A nanobody against a DUF1617 family protein

A phenylalanine juts from a helix of the target, a DUF1617 family protein from Bacillaceae, on a largely helical surface rich in charged side chains. The binder is a nanobody of 122 residues. However plausible they seem, all the structures and binding effects here are computed, not measured.

Target: MFKIKNVYLKEAAELLFNLTLKGKQSRHRTKLVNIMSDRLKEVEEQRVKLAKEYSYVDEKGNPKEENGRFQIEDHVGFQNEVEELFNEHLVVEGEDNRIMLQTVADALLKTDEEFSGQEAQVYDYLCQQFEDAK

Starting nanobody: QVQLVESGGGLVQAGGSLRLSCAASGRISVNAVIGWFRQAPGKERDIVAAITWLRGDTYYADSVKGRFTISRDNAKNTVYLQMNSLKPEDTAVYYCNAKEFNFDAFYYEHSWGQGTQVTVSS

In silico complex, binder last:
């Protein structure tokens, strides 16, 4: 089964989305990116929910905001919850996804595209997660 | 934070067409929503159309549905608004907007372009 930590979803989906591919490789890459994007949206919503839960409360009982930012009261508790969320994994498995995962793994390994800095670290992480799924 | 630059505005007669472009600097988030808003003199800024960056799902305000088409070119980091059958009431400054989640700030942010004037004469 293929596993990826939530903290890598944004950069991994963007790296895969921006690969220049055609045919079956492009269709299968798009399917995996959509799966990652759906999970990323859940993570975004959960991060907002956590920020609201750990914020000061205004006089009306609502989470306190300043300049579009929630005013976190319990920074340690919030950070611990966010770290737990970010260390959780998206799991992609089952026969319906097996061919997609193989196609994307092969395309990623064989790409001529060059990666540097943080993007190169994400590339290495993705390649390792595909290898570990074998 | 993405920077947005609009172009393609101008003067056009009623019934005419214009195509607006919104070029983004930097990589747009996969979950971003890119939209066009417009503001006529003395009025509030209103949504015109929006498109999801990854999947290309579209939204249109009722006043432009059937006449305007939003599209995107992911490779060029650009969003377009094709405006057909233009009416004098379409006269406004048109703004490009990107709505993206900011993980450092735990909320959604809006980035705005500088705007491009569209004037539709009778």

Numbering is sequential along each chain, with no antibody scheme. Every mutation is in the nanobody, and each variant is compared with its parent, the best design so far.

1. Q: Does arginine in place of Phe101 improve the fit to the target? A: No, predicted binding worsens greatly. This CDR3 ring rests against target Glu44, Arg47 and Val48, and the variant has no reliable pose. Arginine probably suits the greasy parts of those side chains poorly, and brings positive charge near Arg47.

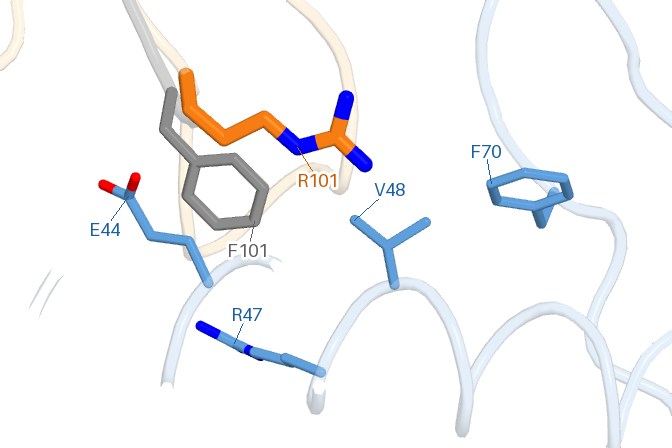
Arginine in place of Phe101 near target Glu44, Arg47 and Val48, with the old side chain gray, the new one orange and target residues blue. Each close-up shows one of several predicted models, with close polar atoms joined by dashes; a bond that most other predictions lack is treated as absent in the text.

2. Q: With histidine in place of Arg27, does the variant bind less or more avidly? A: Less avidly, by prediction. In CDR1, arginine touches target Glu14 and Asn18 and forms a salt bridge with Glu119. The shorter, mostly neutral histidine hydrogen-bonds to Glu14 but loses the other two partners, apparently a poor trade.

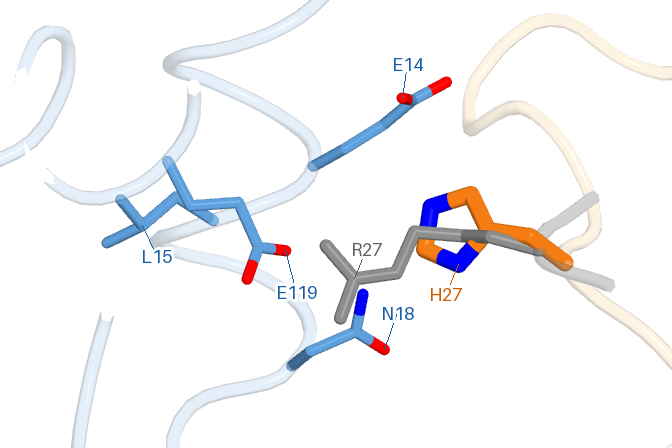
Histidine in place of Arg27, with target Glu14, Asn18 and Glu119.

3. Q: How do tryptophan in place of Phe101 and arginine in place of Tyr107 look for binding? A: Poor; modelled binding deteriorates sharply. No dependable pose emerges to replace the CDR3 contacts of Phe101 with the target helix and of Tyr107 with target Gly68 and Arg69. Tryptophan may be too bulky, but the two effects cannot be separated.

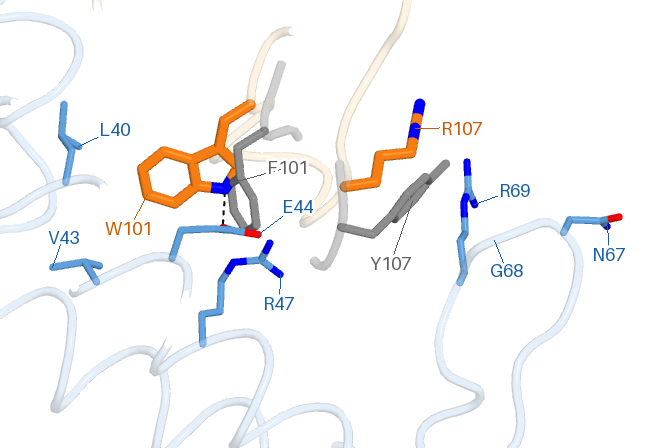
Tryptophan in place of Phe101 and arginine in place of Tyr107, with target Glu44, Arg47, Gly68 and Arg69.

4. Q: Is the variant with proline in place of Leu54 a stronger binder? A: Yes, it is predicted to be stronger. This CDR2 position keeps target Phe17 and Val33 and adds Ser37. Nanobody Trp53 now meets Phe17 and Val30 reaches target Lys10, although Asn31 loses its hydrogen bond to target Glu44. Proline's rigid ring may settle the loop against the helices. This becomes the parent.

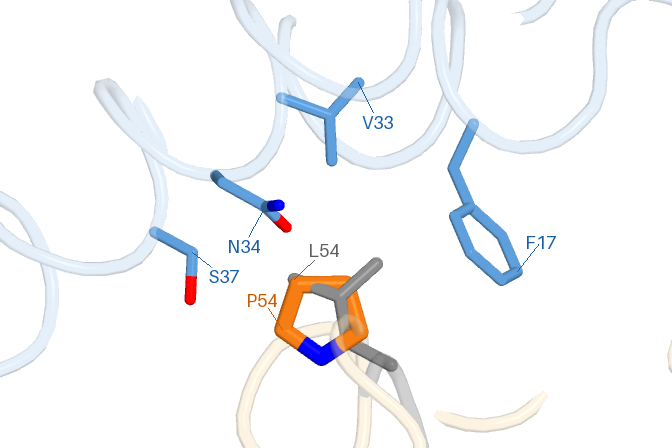
Proline in place of Leu54, with target Phe17, Val33 and Ser37.

5. Q: Is aspartate in place of Val30 an upgrade or a downgrade? A: A large predicted downgrade. This CDR1 valine nestles against target Lys10, Ala13 and Glu14, with a backbone hydrogen bond to Glu14. The variant finds no trustworthy pose, perhaps because burying a carboxylate beside a glutamate is costly.

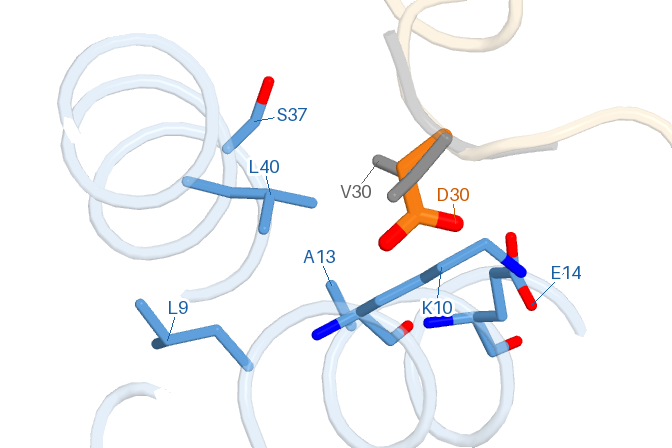
Aspartate in place of Val30, laid onto the parent's pose near target Lys10, Ala13 and Glu14.

6. Q: Do aspartate in place of Asn31 and arginine in place of Tyr107 improve complementarity? A: No, computed binding worsens. In CDR1, Asn31 hydrogen-bonds to the side chain and backbone of target Ser37; aspartate gives up both bonds and sits near the like charge of Glu44. Arg107 loses target Arg69 but gains a salt bridge with Glu65 and a hydrogen bond to the Gly68 backbone. Aspartate looks the likelier liability, though neither mutation is tested alone.

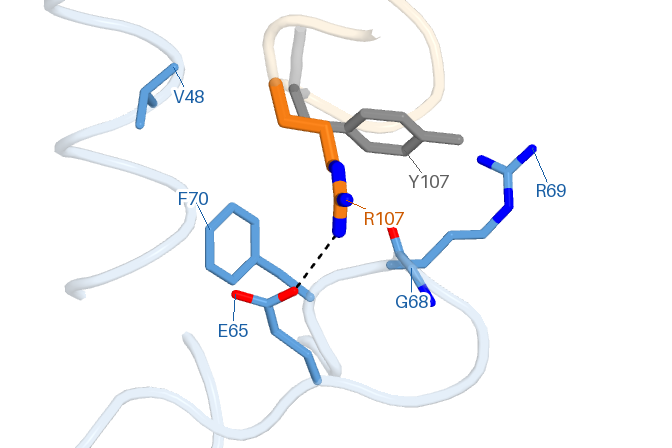
Arginine in place of Tyr107, with target Glu65, Gly68 and Arg69.

7. Q: Would asparagine in place of Phe106 make the variant bind less or more avidly? A: More avidly, the model suggests. The CDR3 ring lies against target Arg47 and Phe78, whereas asparagine hydrogen-bonds to Arg47 and touches Ala51. A polar partner for that arginine seems to be worth more than the aromatic contact. The new parent carries Pro54 and Asn106.

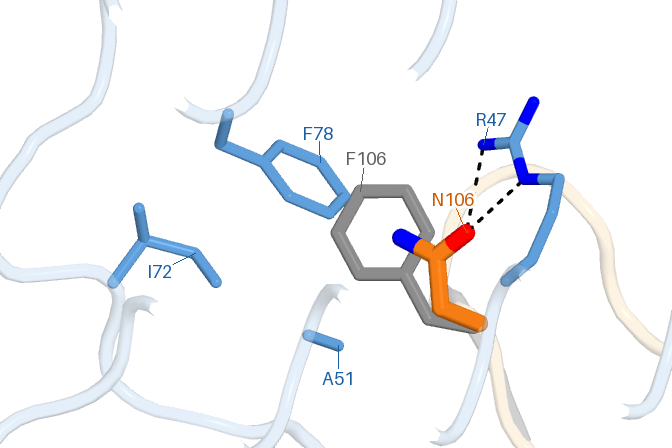
Asparagine in place of Phe106, with target Arg47, Ala51 and Phe78.

8. Q: How does valine in place of Tyr108 look? A: Poor, with a steep fall in predicted binding. The CDR3 tyrosine leans on target Glu44 and hydrogen-bonds to it. Valine, short and without a side-chain donor, makes no lasting target contact, which probably explains the fall. Nanobody Val30 also slips off target Lys10.

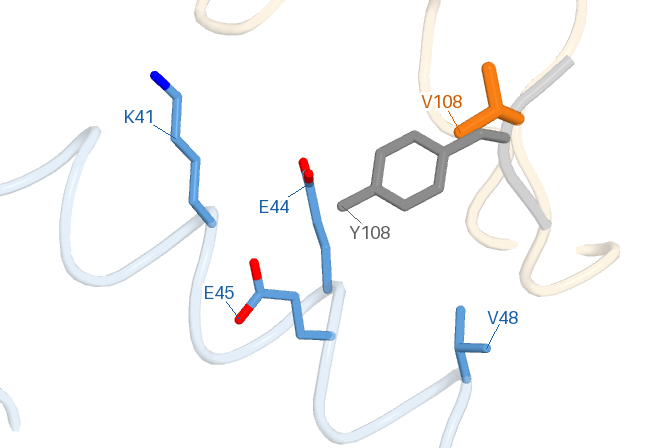
Valine in place of Tyr108, with target Lys41, Glu44 and Val48.

9. Q: Do valine in place of Pro54 and tryptophan in place of Asn106 give a stronger binder? A: No, a far weaker one is expected. Valine keeps only target Phe17, which nanobody Trp53 stops touching. Tryptophan covers target Arg47, Ala51 and Phe78 but forfeits the hydrogen bond to Arg47. Either mutation, or both, could be responsible.

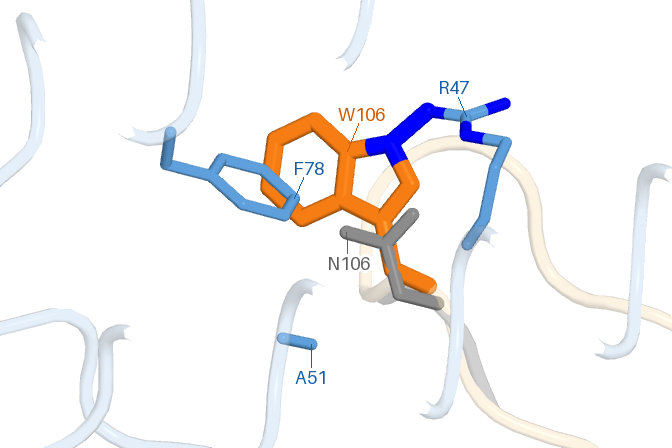
Tryptophan in place of Asn106, with target Arg47, Ala51 and Phe78.

10. Q: Is methionine in place of Phe103 an upgrade or a downgrade? A: Neither; the prediction is a sideways move. This CDR3 position gives up target Lys10, Leu40, Glu44 and Phe86 but still touches Arg47 and keeps its backbone hydrogen bond there. Nanobody Asp104 gains a backbone bond to target Arg69, while Tyr108 loses its bond to Glu44. The ring's broad contact appears dispensable, and the parent stays.

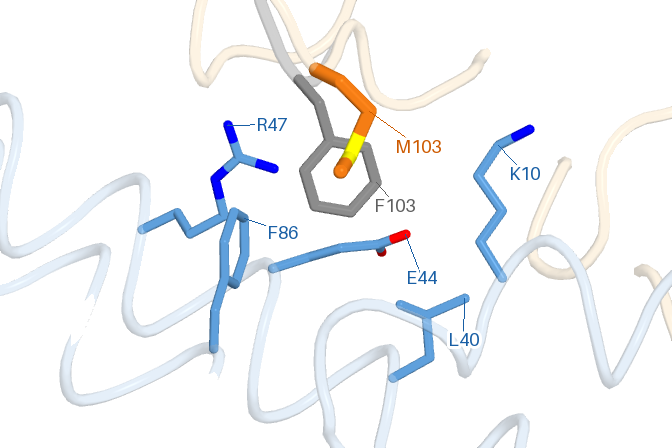
Methionine in place of Phe103, with target Leu40, Glu44, Arg47 and Phe86.

11. Q: Does lysine in place of Asn31 improve the fit? A: No, modelled binding is much worse, and the pose becomes uncertain. Asparagine's compact amide makes two hydrogen bonds to target Ser37, an arrangement that a long, charged lysine is unlikely to reproduce.

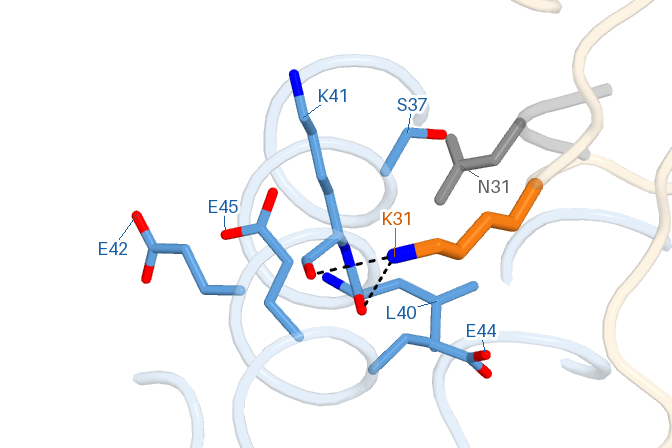
Lysine in place of Asn31, with target Ser37, Lys41 and Glu44.

12. Q: With isoleucine in place of Val30 and arginine in place of Tyr107, is binding less or more avid? A: More avid, as computed. Isoleucine retains valine's contacts and extends to target Phe17 and Val33, plausibly filling a hydrophobic hollow. Where tyrosine only touches target Gly68, arginine also hydrogen-bonds to its backbone and pairs with Glu65. Nanobody Asp104 adds a backbone bond to target Arg69. Neither mutation can take sole credit, and both join the parent.

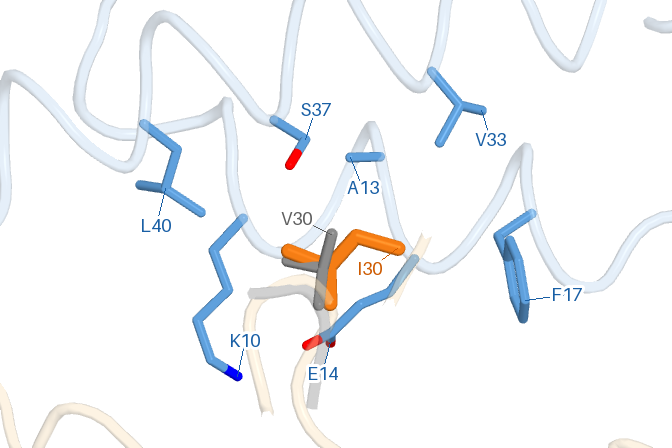
Isoleucine in place of Val30, with target Ala13, Glu14, Phe17 and Val33.

13. Q: How do arginine in place of Ser29 and arginine in place of Tyr108 look? A: Poor; predicted binding deteriorates. Ser29 in CDR1 only grazes target Lys10 and Glu14, while Arg29 forms a salt bridge with Glu14. Arg108 replaces tyrosine's hydrogen bond and packing at target Glu44 with another salt bridge. Those gains leave the decline unexplained, though a looser CDR3 may contribute: Phe103 leaves target Glu44, and Arg107 no longer rests on Gly68.

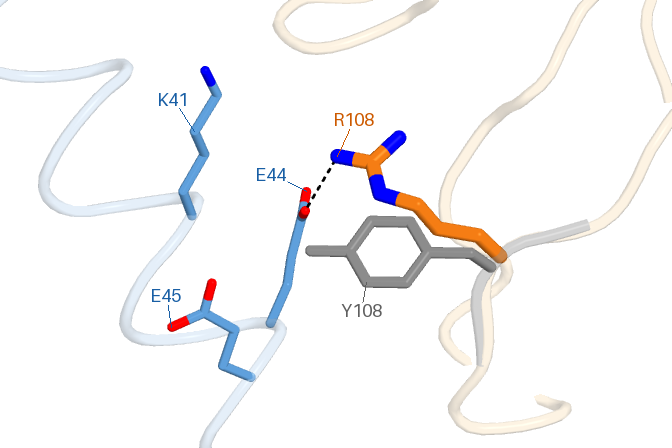
Arginine in place of Tyr108, with target Lys41, Glu44 and Glu45.

14. Q: Is the variant with leucine in place of Arg55 and tyrosine in place of Phe101 a stronger binder? A: No, it is predicted to be much weaker, with no convincing pose. Arg55 in CDR2 touches target Asn34 and forms a salt bridge with Asp38, which leucine cannot do. Tyrosine adds a hydroxyl to the ring beside target Val48. The blame cannot be divided.

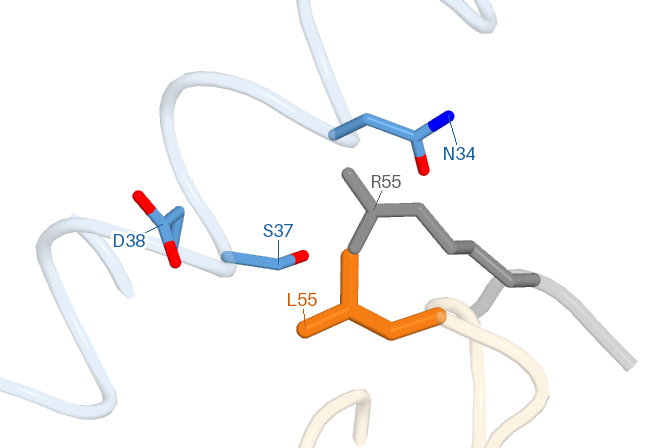
Leucine in place of Arg55, with target Asn34, Ser37 and Asp38.

15. Q: Is tryptophan in place of Phe103 an upgrade or a downgrade? A: Neither; expected binding is about the same. The larger ring trades target Lys10 for Leu40 and Val43, keeping Glu44, Phe86 and the backbone bond to Arg47. As with methionine, that bond may matter more than side-chain size. The parent keeps phenylalanine.

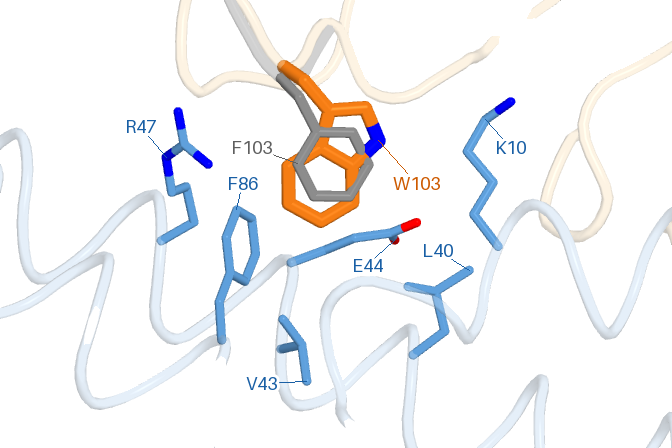
Tryptophan in place of Phe103, with target Leu40, Val43, Arg47 and Phe86.

16. Q: Does leucine in place of Pro54 improve complementarity? A: No, predicted binding worsens. Leucine holds target Phe17 and Val33 but loses Ser37, and nanobody Trp53 leaves Phe17. This reversal supports the idea that proline shapes CDR2 favorably.

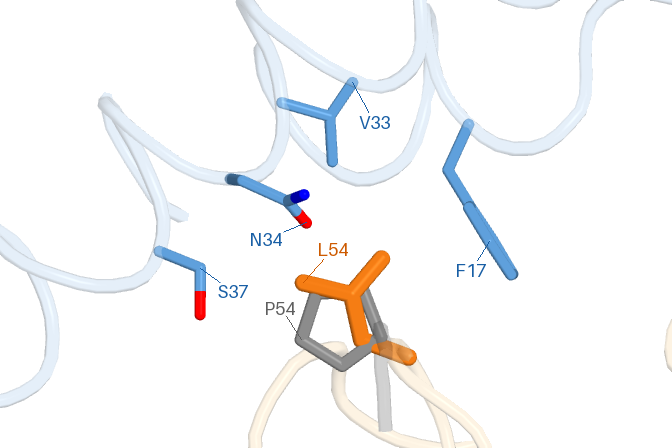
Leucine in place of Pro54, with target Phe17, Val33 and Ser37.

The best design overall is variant 12, carrying Ile30, Pro54, Asn106 and Arg107. It has a confidently modelled interface and is predicted to bind far better than the starting nanobody.

Final nanobody: QVQLVESGGGLVQAGGSLRLSCAASGRISINAVIGWFRQAPGKERDIVAAITWPRGDTYYADSVKGRFTISRDNAKNTVYLQMNSLKPEDTAVYYCNAKEFNFDANRYEHSWGQGTQVTVSS

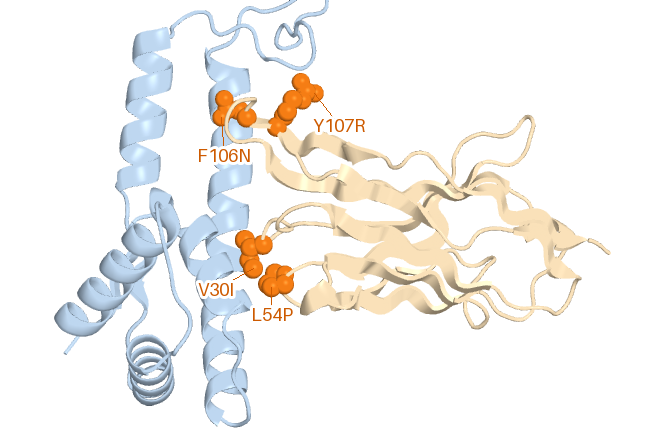
The final complex, with the target pale blue, the nanobody pale orange and side chains that differ from the start as orange spheres.

What does this target want? Around its Phe17 and Val33, the predictions favor close hydrophobic packing from nanobody Ile30, Trp53 and Pro54, with the neutral amide of Asn31 at target Ser37. Around target Glu44 and Arg47, they favor the ring of Phe101 and hydrogen bonds from Asn106 and Tyr108, while position 103 accepts methionine, phenylalanine or tryptophan. Arginines at nanobody positions 27, 55 and 107 pair with target Glu119, Asp38 and Glu65, though only Arg27 is tested alone.

The predictions disfavor aspartate at nanobody position 30, lysine and probably aspartate at 31, leucine at 54, arginine at 101 and valine at 108. Tryptophan and tyrosine at 101 are also suspect, though each comes with a second mutation. Extra salt bridges or broader aromatic contact do not by themselves ensure better predicted binding.